The target is the PA14 domain of probable beta-glucosidase K from Emericella nidulans.

Target sequence: EGQPGLRMRFYREPPSVKERRVVEETILQESSWQLMGFSNPQLDRLFYADIEAELIAPATGPFEFGLAVYGSGSLFIDDQLIIDNTTVQRGGNFFFGKGTREEKATVDLVKGQLYKIRVEFASGPSSKLMKPGVVNFGGGAGRLGMVQAIDPELAIARAV

Starting binder: NPLGIKKKAFEEFIAEGRRLIRKYLKKLKKGGLSSDEAADLRDKVRSIREEIKYTKDKYRRQNQ

Folding the sequences together gives this model.
């Protein structure tokens, strides 16, 4: 089976703006994106994108979602904020160490139910993580992961 | 309207990754690091190598 498609829509304005015009749209074949060298004359260096998909849960139980970005991003499931990787960010190894660590959250899903997935992404780099003198790739990047989560106590035991 | 990686951006990304790997391997070879510091640098090198491979694969696929 091929990768589920995720719709990626680009905007000049942040999601807080009520009426935004879609500047560009594409379909991602995987839940990761790299926008190096991307340009659009209608977008500034700071631009915003929404990545949306519908997930039919393959099982009932806890699922762990993870979001790492070069830029900033928030994960919503059925319009509920699940992961906030925006104003308070922790650095990690993503994007050559210029991005964040993967922030994680666990959500209980029900087999066969449809869930609306939305990532609200803003281009990078985040000024809070990037204070080197020189290298600036522009654009942005991100990766959204999902695995069926193990019971938190069992997950700790297995990780050790 | 695909969001393909432009050749120049791809080359700059790969070059930066290789520069960082050289920098970290040099620090590891020089020594004087705690075991935690050395493990961190080795993890960074591994992560960068993985990102380079992923990006090369993606770039190749977009040109097919």
């Amino acid at each position: 089976e091929g990768q589920p498609g995720l719709r990626m829509r680009f905007y000049r304005e942040p999601p807080s703006v009520k009426e935004r015009r879609v500047v560009e749209e594409t379909i991602l074949q995987e839940s990761s994106w790299q926008l190096m060298g991307f340009s659009n004359p209608q977008l500034d260096r700071l631009f915003y994108a929404d990545i949306e998909a519908e997930l039919i849960a393959p099982a009932t139980g806890p699922f762990e979602f993870g979001l790492a970005v070069y830029g900033s991003g928030s994960l919503f499931i059925d319009d509920q904020l699940i992961i906030d990787n925006t104003t308070v960010q922790r650095g990690g190894n993503f994007f050559f160490g210029k991005g964040t660590r993967e922030e994680k959250a666990t959500v209980d899903l029900v087999k066969g139910q449809l869930y609306k997935i939305r990532v609200e992404f803003a281009s990078g780099p985040s000024s809070k993580l990037m204070k080197p003198g020189v290298v600036n790739f522009g654009g942005g990047a991100g990766r959204l992961g999902m695995v069926q989560a193990i019971d938190p106590e069992l997950a700790i035991a297995r990780a050790v | 309207n695909p969001l393909g990686i432009k050749k120049k951006a791809f080359e700059e990304f790969i070059a930066e990754g290789r520069r960082l790997i050289r920098k970290y391997l040099k620090k590891l070879k020089k020594g004087g690091l705690s075991s935690d510091e050395a493990a961190d640098l080795r993890d960074k090198v591994r992560s960068i190598r993985e990102e380079i491979k992923y990006t090369k694969d993606k770039y190749r696929r977009q040109n097919q």

Every structure and binding outcome here is a computed prediction, and none has been measured.

Should the binder substitutions L3->K + K6->S + E51->Q go into the next round?

Prediction: No; they seem to undermine binding. Neither the starting binder nor this variant settles reliably on the target, so there are no contacts to explain the difference. The starting sequence remains the working design.

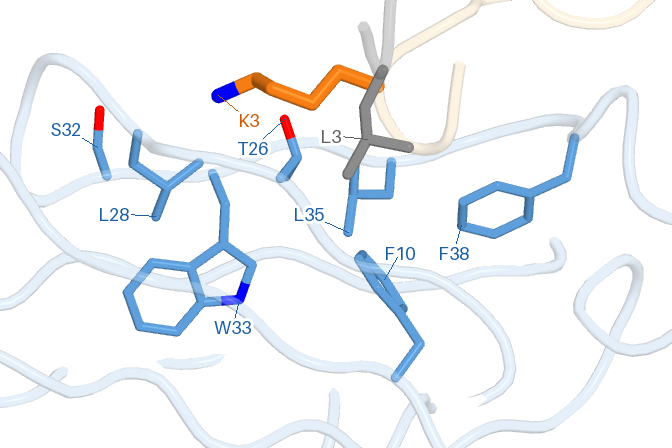
L3->K, with the old side chain in gray, the new one in orange, and target residues including T26, L28 and F38 in blue. The close-ups each come from a single predicted structure, whose polar contacts are dashed; a bond that most other predictions lack is treated as absent in the text.

Is the K6->S + K44->T + Y54->R variant going to bind the target worse?

Prediction: Yes, slightly worse. The binder's placement is still uncertain, which leaves the small decline unexplained, and the substitutions are dropped.

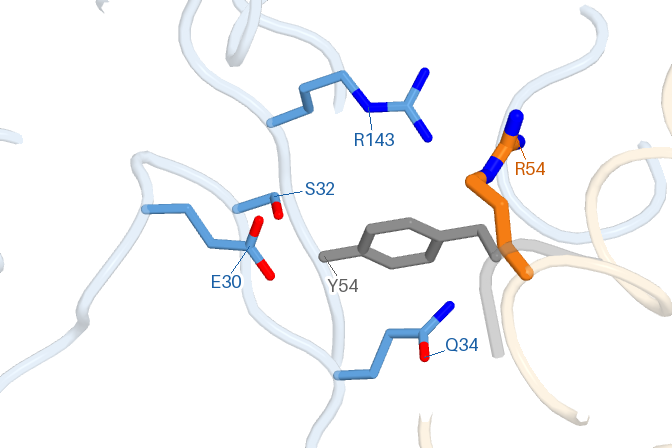
Y54->R beside target E30, S32, Q34 and R143.

Would swapping the working design for the E51->F + R61->Y variant improve our binder?

Prediction: No, a setback. Two charged residues in the binder's second helix become aromatic, yet no dependable binding mode emerges. We keep the starting sequence.

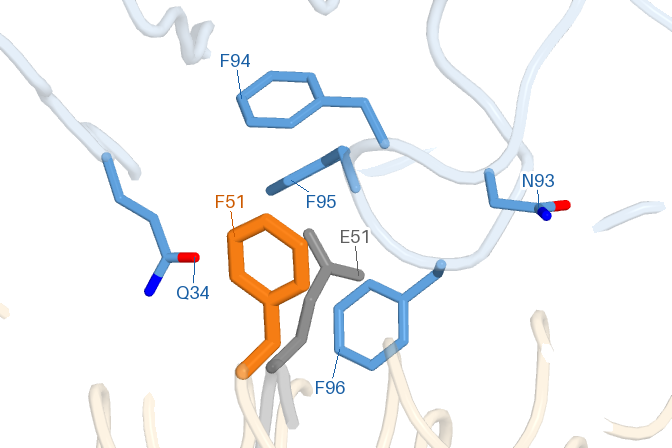
E51->F near target Q34 and N93 through F96.

Does the G4->L + D57->R variant lose or gain affinity relative to the working design?

Prediction: It gains affinity. The binder now takes a definite position on the target. Its L4, in the opening loop, only grazes target M36, while its R57 has no lasting partner. Leucine is less flexible than glycine and may steady the loop, though this step cannot separate the two substitutions. Both are carried forward.

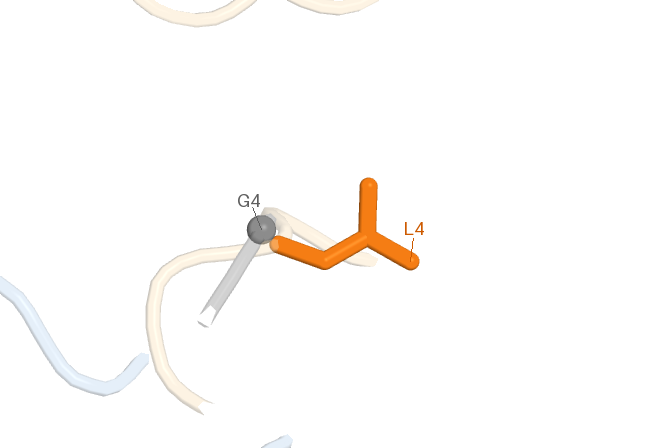
G4->L, with no target residue near enough to appear.

Does the I48->A + I52->L variant bind less or more avidly than the working design?

Prediction: Slightly less avidly. Both second-helix positions still rest against target F96. Binder D43 gains a hydrogen bond to target N93, but binder E51 loses its contact with target F95 and its hydrogen bond to the F96 backbone. Reshaping the hydrophobic surface may loosen the fit nearby, and both isoleucines stay.

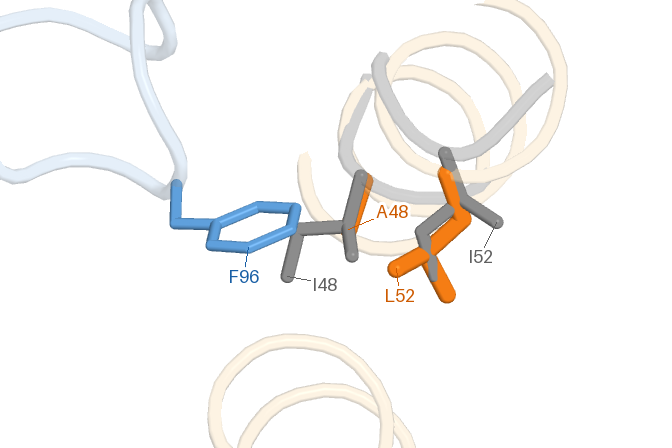
I48->A + I52->L around target F96.

Should we expect L3->K + Y54->T to leave binding intact, or change it?

Prediction: Change it, for the better. Binder position 3 leaves target T26 and L28, and position 54 gives up hydrogen bonds to target E30 and S32. In exchange, binder L4 settles against target L35 and F38 and forms a backbone hydrogen bond with M36. The reseated loop plausibly outweighs the losses. Both substitutions are kept, although L3->K was part of a losing combination earlier.

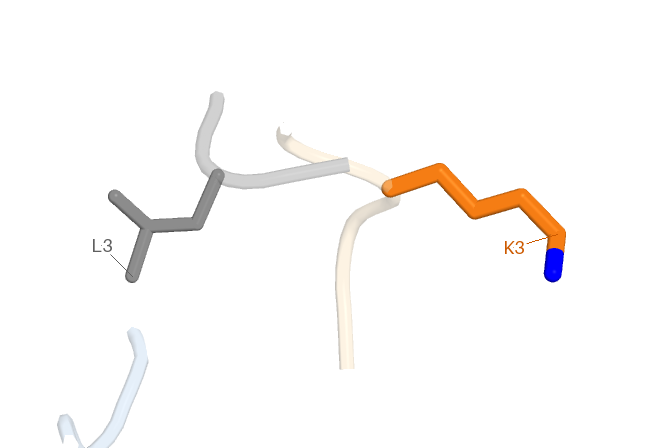
L3->K, with the previous binder superimposed on the new pose.

Do S47->N + K58->R belong in the next round?

Prediction: Optional; binding seems unaffected. In the second helix, binder N47 preserves the hydrogen bond to the backbone of target N93. Binder R58 gains a salt bridge to target E30 while binder R61 loses its own, so the exchanges may cancel. The working design stays as it is.

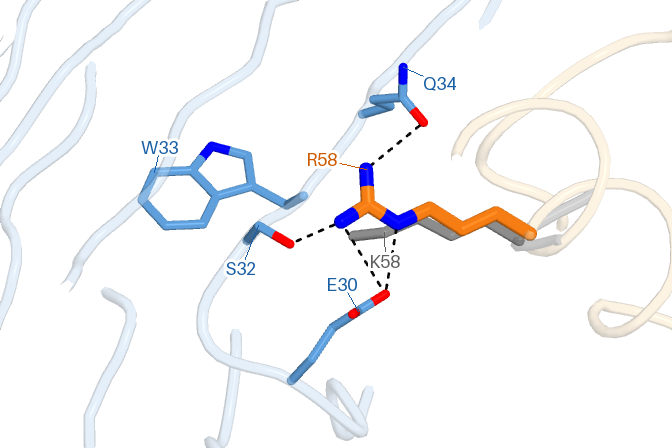
K58->R beside target E30, S32, W33 and Q34.

Is the N1->T + I5->L + I48->V variant going to bind worse?

Prediction: Yes, worse. Binder L5 still meets target Q34 and M36, and binder V48 still meets target F96. The main losses lie elsewhere: binder F13, T55 and R61 part from target F137, M36 and E30, respectively. Even conservative substitutions can apparently shift the wider interface, and these are discarded.

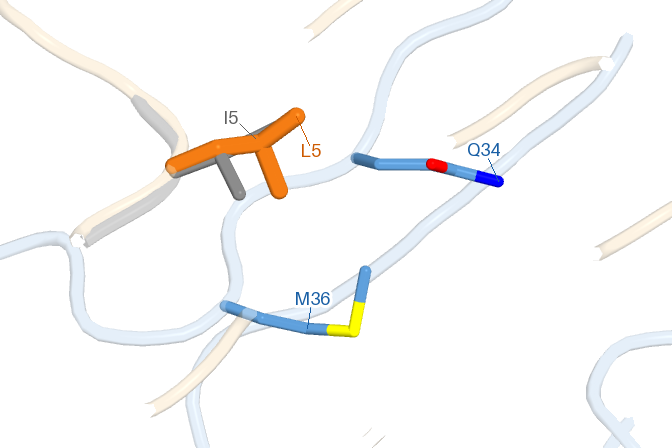
I5->L next to target Q34 and M36.

Would trading the working design for the L4->G + K6->N variant improve matters?

Prediction: No, a large setback. In the working design, binder L4 leans on target L35 and F38, and both loop positions form backbone hydrogen bonds with target M36. The variant has no reliable placement at all. Removing the leucine side chain probably costs the loop its hydrophobic anchor, though K6->N may contribute. Neither is kept.

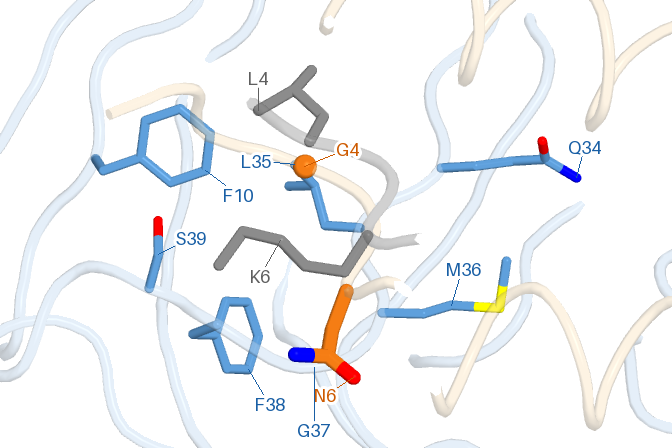
L4->G + K6->N near target L35, M36, G37 and F38.

Does the P2->I + T55->S variant lose or gain affinity?

Prediction: It gains affinity. Binder I2 lies against target E24 and T26, as proline did. Binder S55 loses contact with target M36 but retains a hydroxyl and the hydrogen bond to target Q34, while binder E51 gains contact with target F95. Shedding a methyl group may let the second helix sit better, but neither substitution is tested alone. Both are adopted.

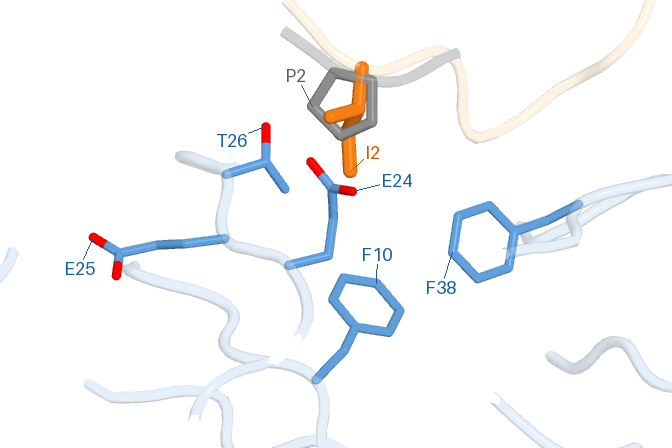
P2->I alongside target E24, E25 and T26.

Will the I48->F + K58->T variant hold the target less or more avidly than the working design?

Prediction: Less avidly. Binder F48 spreads from target F96 onto N93 and G97, while binder E16 and L20 lose touch with target F96, perhaps crowded out by the ring. Binder T58 offers only a hydrogen bond to target E30, where lysine forms a salt bridge and also reaches target S32 and Q34. Either change could be costly, and we drop both.

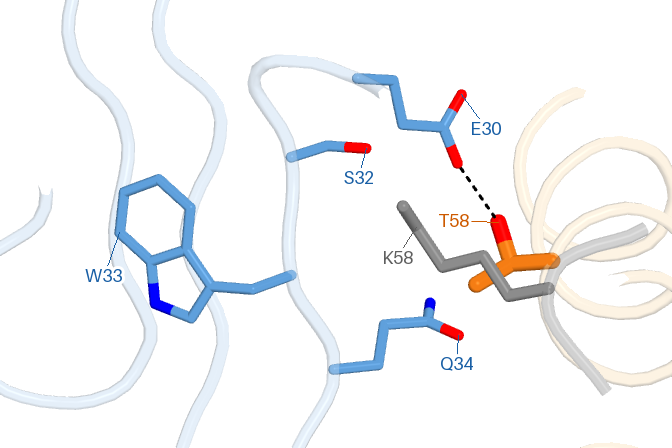
K58->T facing target E30, S32, W33 and Q34.

Should we expect S47->Y + E51->V to change binding, or leave it intact?

Prediction: Change it, much for the worse. In the working design, binder S47 hydrogen-bonds to the backbone of target N93, while binder E51 bonds to target Q34 and R143 and lies along F94 through F96. With a bulky ring and a nonpolar branch in their places, the binder finds no settled position. Losing those polar links is a plausible cause, and the pair is rejected.

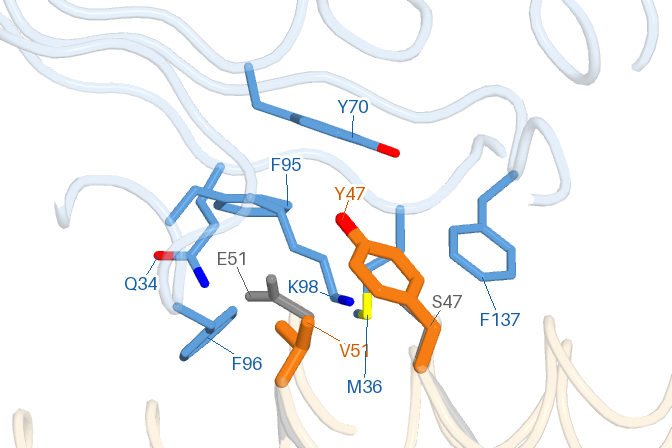
S47->Y + E51->V near target Q34, F95 and F96, with the previous binder overlaid on the new pose.

Should K6->L + A9->Y + F13->V go into the affinity-maturation round?

Prediction: No; they seem to undermine binding severely. Binder L6 keeps the backbone bond to target M36, and binder Y9 extends to target G37. The smaller binder V13, however, no longer reaches target F95, and binder E16 and L20 leave target F96. This suggests that the first helix loses its seat on the aromatic patch. None of the three survives.

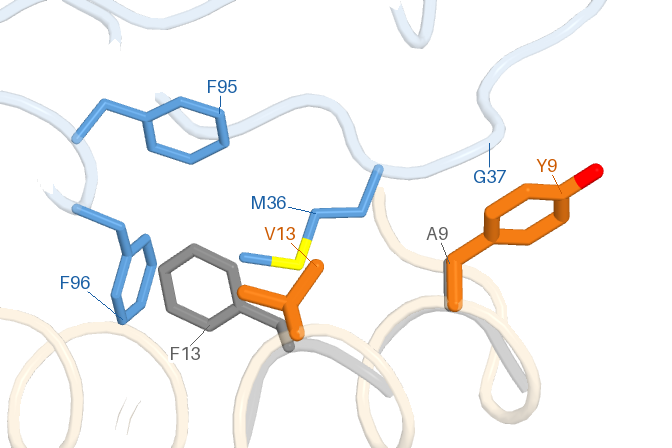
A9->Y + F13->V against target M36, G37, F95 and F96.

Is the F13->L + D43->S + T54->A variant going to bind the target worse?

Prediction: Yes, far worse. Binder positions 43 and 54 have little contact to lose. Binder L13 keeps target F95 and F96 but trades M36 for F137. Although the opening loop gains some contacts, binder I5 also leaves target M36, and binder E16 and L20 again leave target F96. A phenylalanine at 13 may be needed to span this surface, though it is never changed alone. The working design stands.

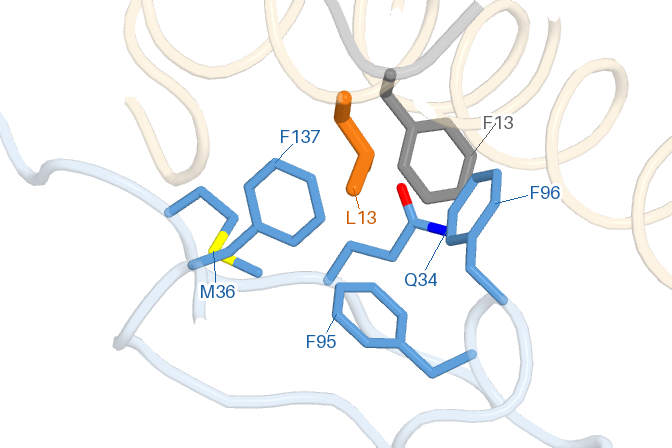
F13->L among target M36, F95, F96 and F137.

Would the L4->G + T54->Y variant improve on the working design?

Prediction: No, a major setback. Both positions return to their starting residues, and the binder's placement becomes uncertain again. Binder T54 merely brushes target Q34, whereas binder L4 sits on target L35 and F38, so suspicion falls once more on glycine, though tyrosine's bulk may matter too. We keep L4 and T54.

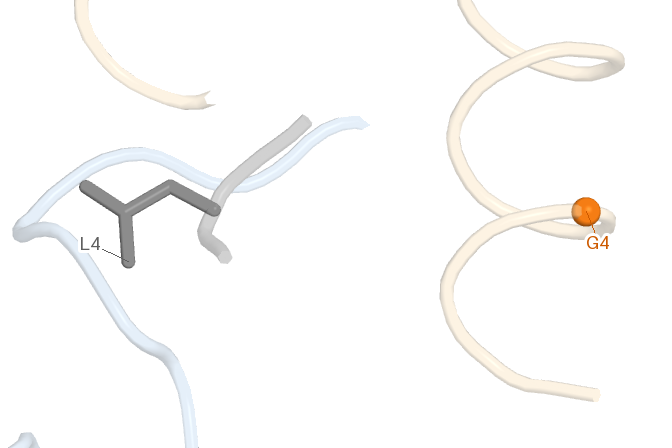
L4->G, with the previous binder laid over the new pose and no target residue close enough to draw.

Does affinity fall or rise with L4->F + K58->N?

Prediction: It falls sharply. Binder F4 keeps leucine's partners and adds target F10, E24 and T26, but binder I2 loses target T26. Binder N58 has just a hydrogen bond to target Q34, and binder S47 and E51 lose theirs to target N93 and Q34. Extra contact at one position may come at the expense of the fit elsewhere. Both substitutions are set aside.

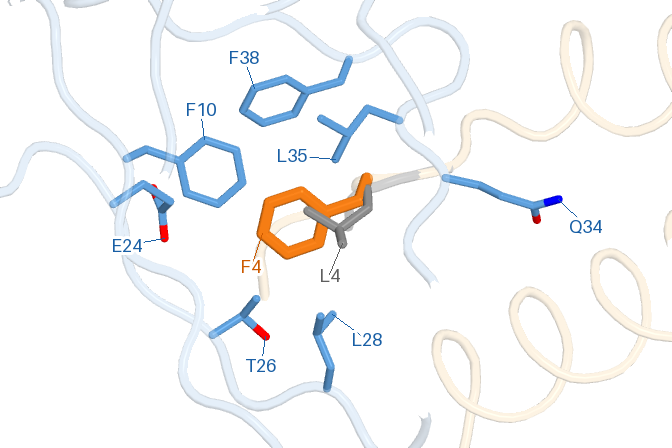
L4->F surrounded by target F10, E24, T26, L35 and F38.

Does the K29->A + E51->D + K58->L variant bind less or more avidly?

Prediction: More avidly. The shorter binder D51 gives up target Q34 and the R143 salt bridge, and instead hydrogen-bonds to the backbone of target F95 and F96. Binder L58 exchanges lysine's polar bonds for close contact with target E30, W33 and Q34, and binder R57 settles against target E30. Binder position 29 stays off the interface. Backbone bonds and a snug nonpolar side chain may be worth more here than salt bridges, which compete with water. All three go forward together.

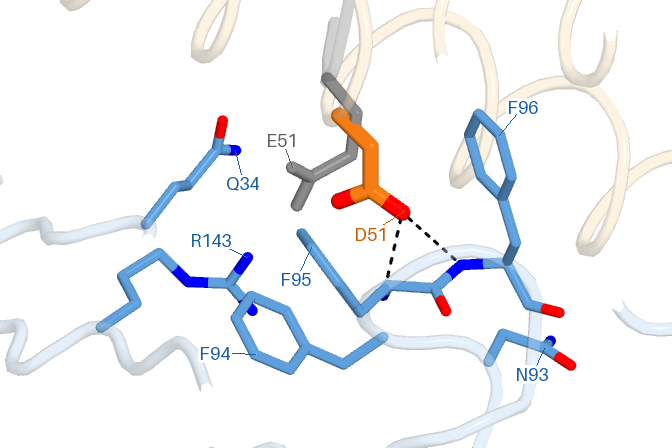
E51->D near target Q34, F95, F96 and R143.

Will I2->P + K6->S leave binding intact, or change it?

Prediction: Change it, for the better. The restored binder P2 still lies on target E24 and T26, and binder S6 keeps the backbone bond to target M36 and the contact with G37. The contacts do not explain the gain, but both substitutions join the working design.

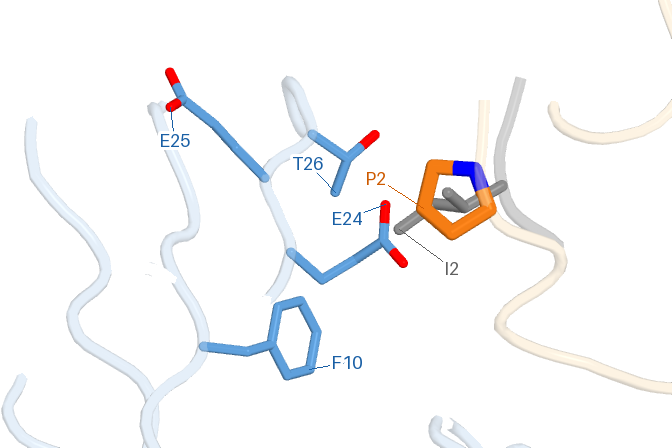
I2->P beside target F10, E24, E25 and T26.

Should we take up D36->K + K56->I?

Prediction: Optional; binding seems unaffected. Neither of these second-helix binder positions has a lasting target partner before or after, which probably explains why even a charge reversal matters little. The working design is unchanged.

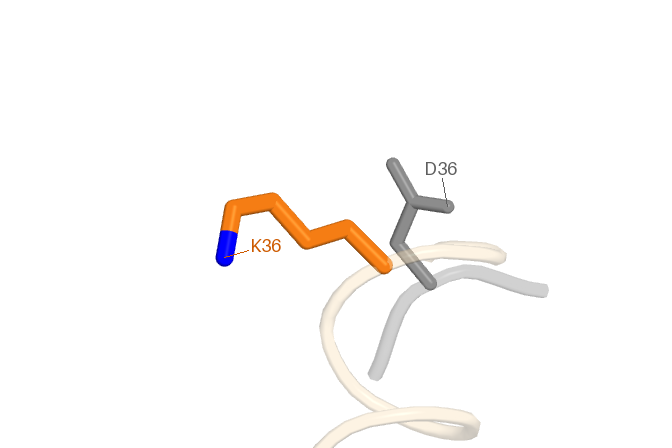
D36->K, with no target residue near enough to show.

The best design overall carries L3->K + G4->L + K6->S + K29->A + E51->D + Y54->T + T55->S + D57->R + K58->L. It is predicted to bind far better than the starting binder, through a confidently modelled interface.

Final binder: NPKLISKKAFEEFIAEGRRLIRKYLKKLAKGGLSSDEAADLRDKVRSIREDIKTSKRLYRRQNQ

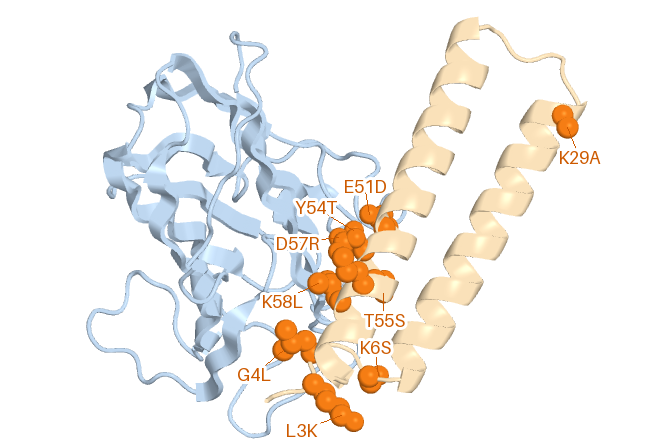
The final complex, with the target in pale blue, the binder in pale orange, and side chains that differ from the start as orange spheres.

What, then, does this target want from a binder? Along target L35 through F38, the predictions favor a loop whose positions 4 and 6 form backbone hydrogen bonds with target M36. Binder L4 supplies the hydrophobic anchor against target F10, L35 and F38, while binder I5 and A9 cover target M36.

Around target F95 and F96, they favor a largely hydrophobic cradle of binder F13, L20, I48 and I52, edged by E16. Short polar side chains complete it: binder S47 and D51 bond to the target's backbone, and binder S55 to target Q34. Farther along, they favor a side chain at binder position 58 that lies against target Q34, as leucine does, with binder R57 and R61 forming salt bridges to target E30.

The predictions argue against glycine or phenylalanine at binder position 4, smaller residues at 13, aromatic bulk at 47 or 48, nonpolar residues at 51, and short polar ones at 58. Since every step combines substitutions, each of these preferences is an inference.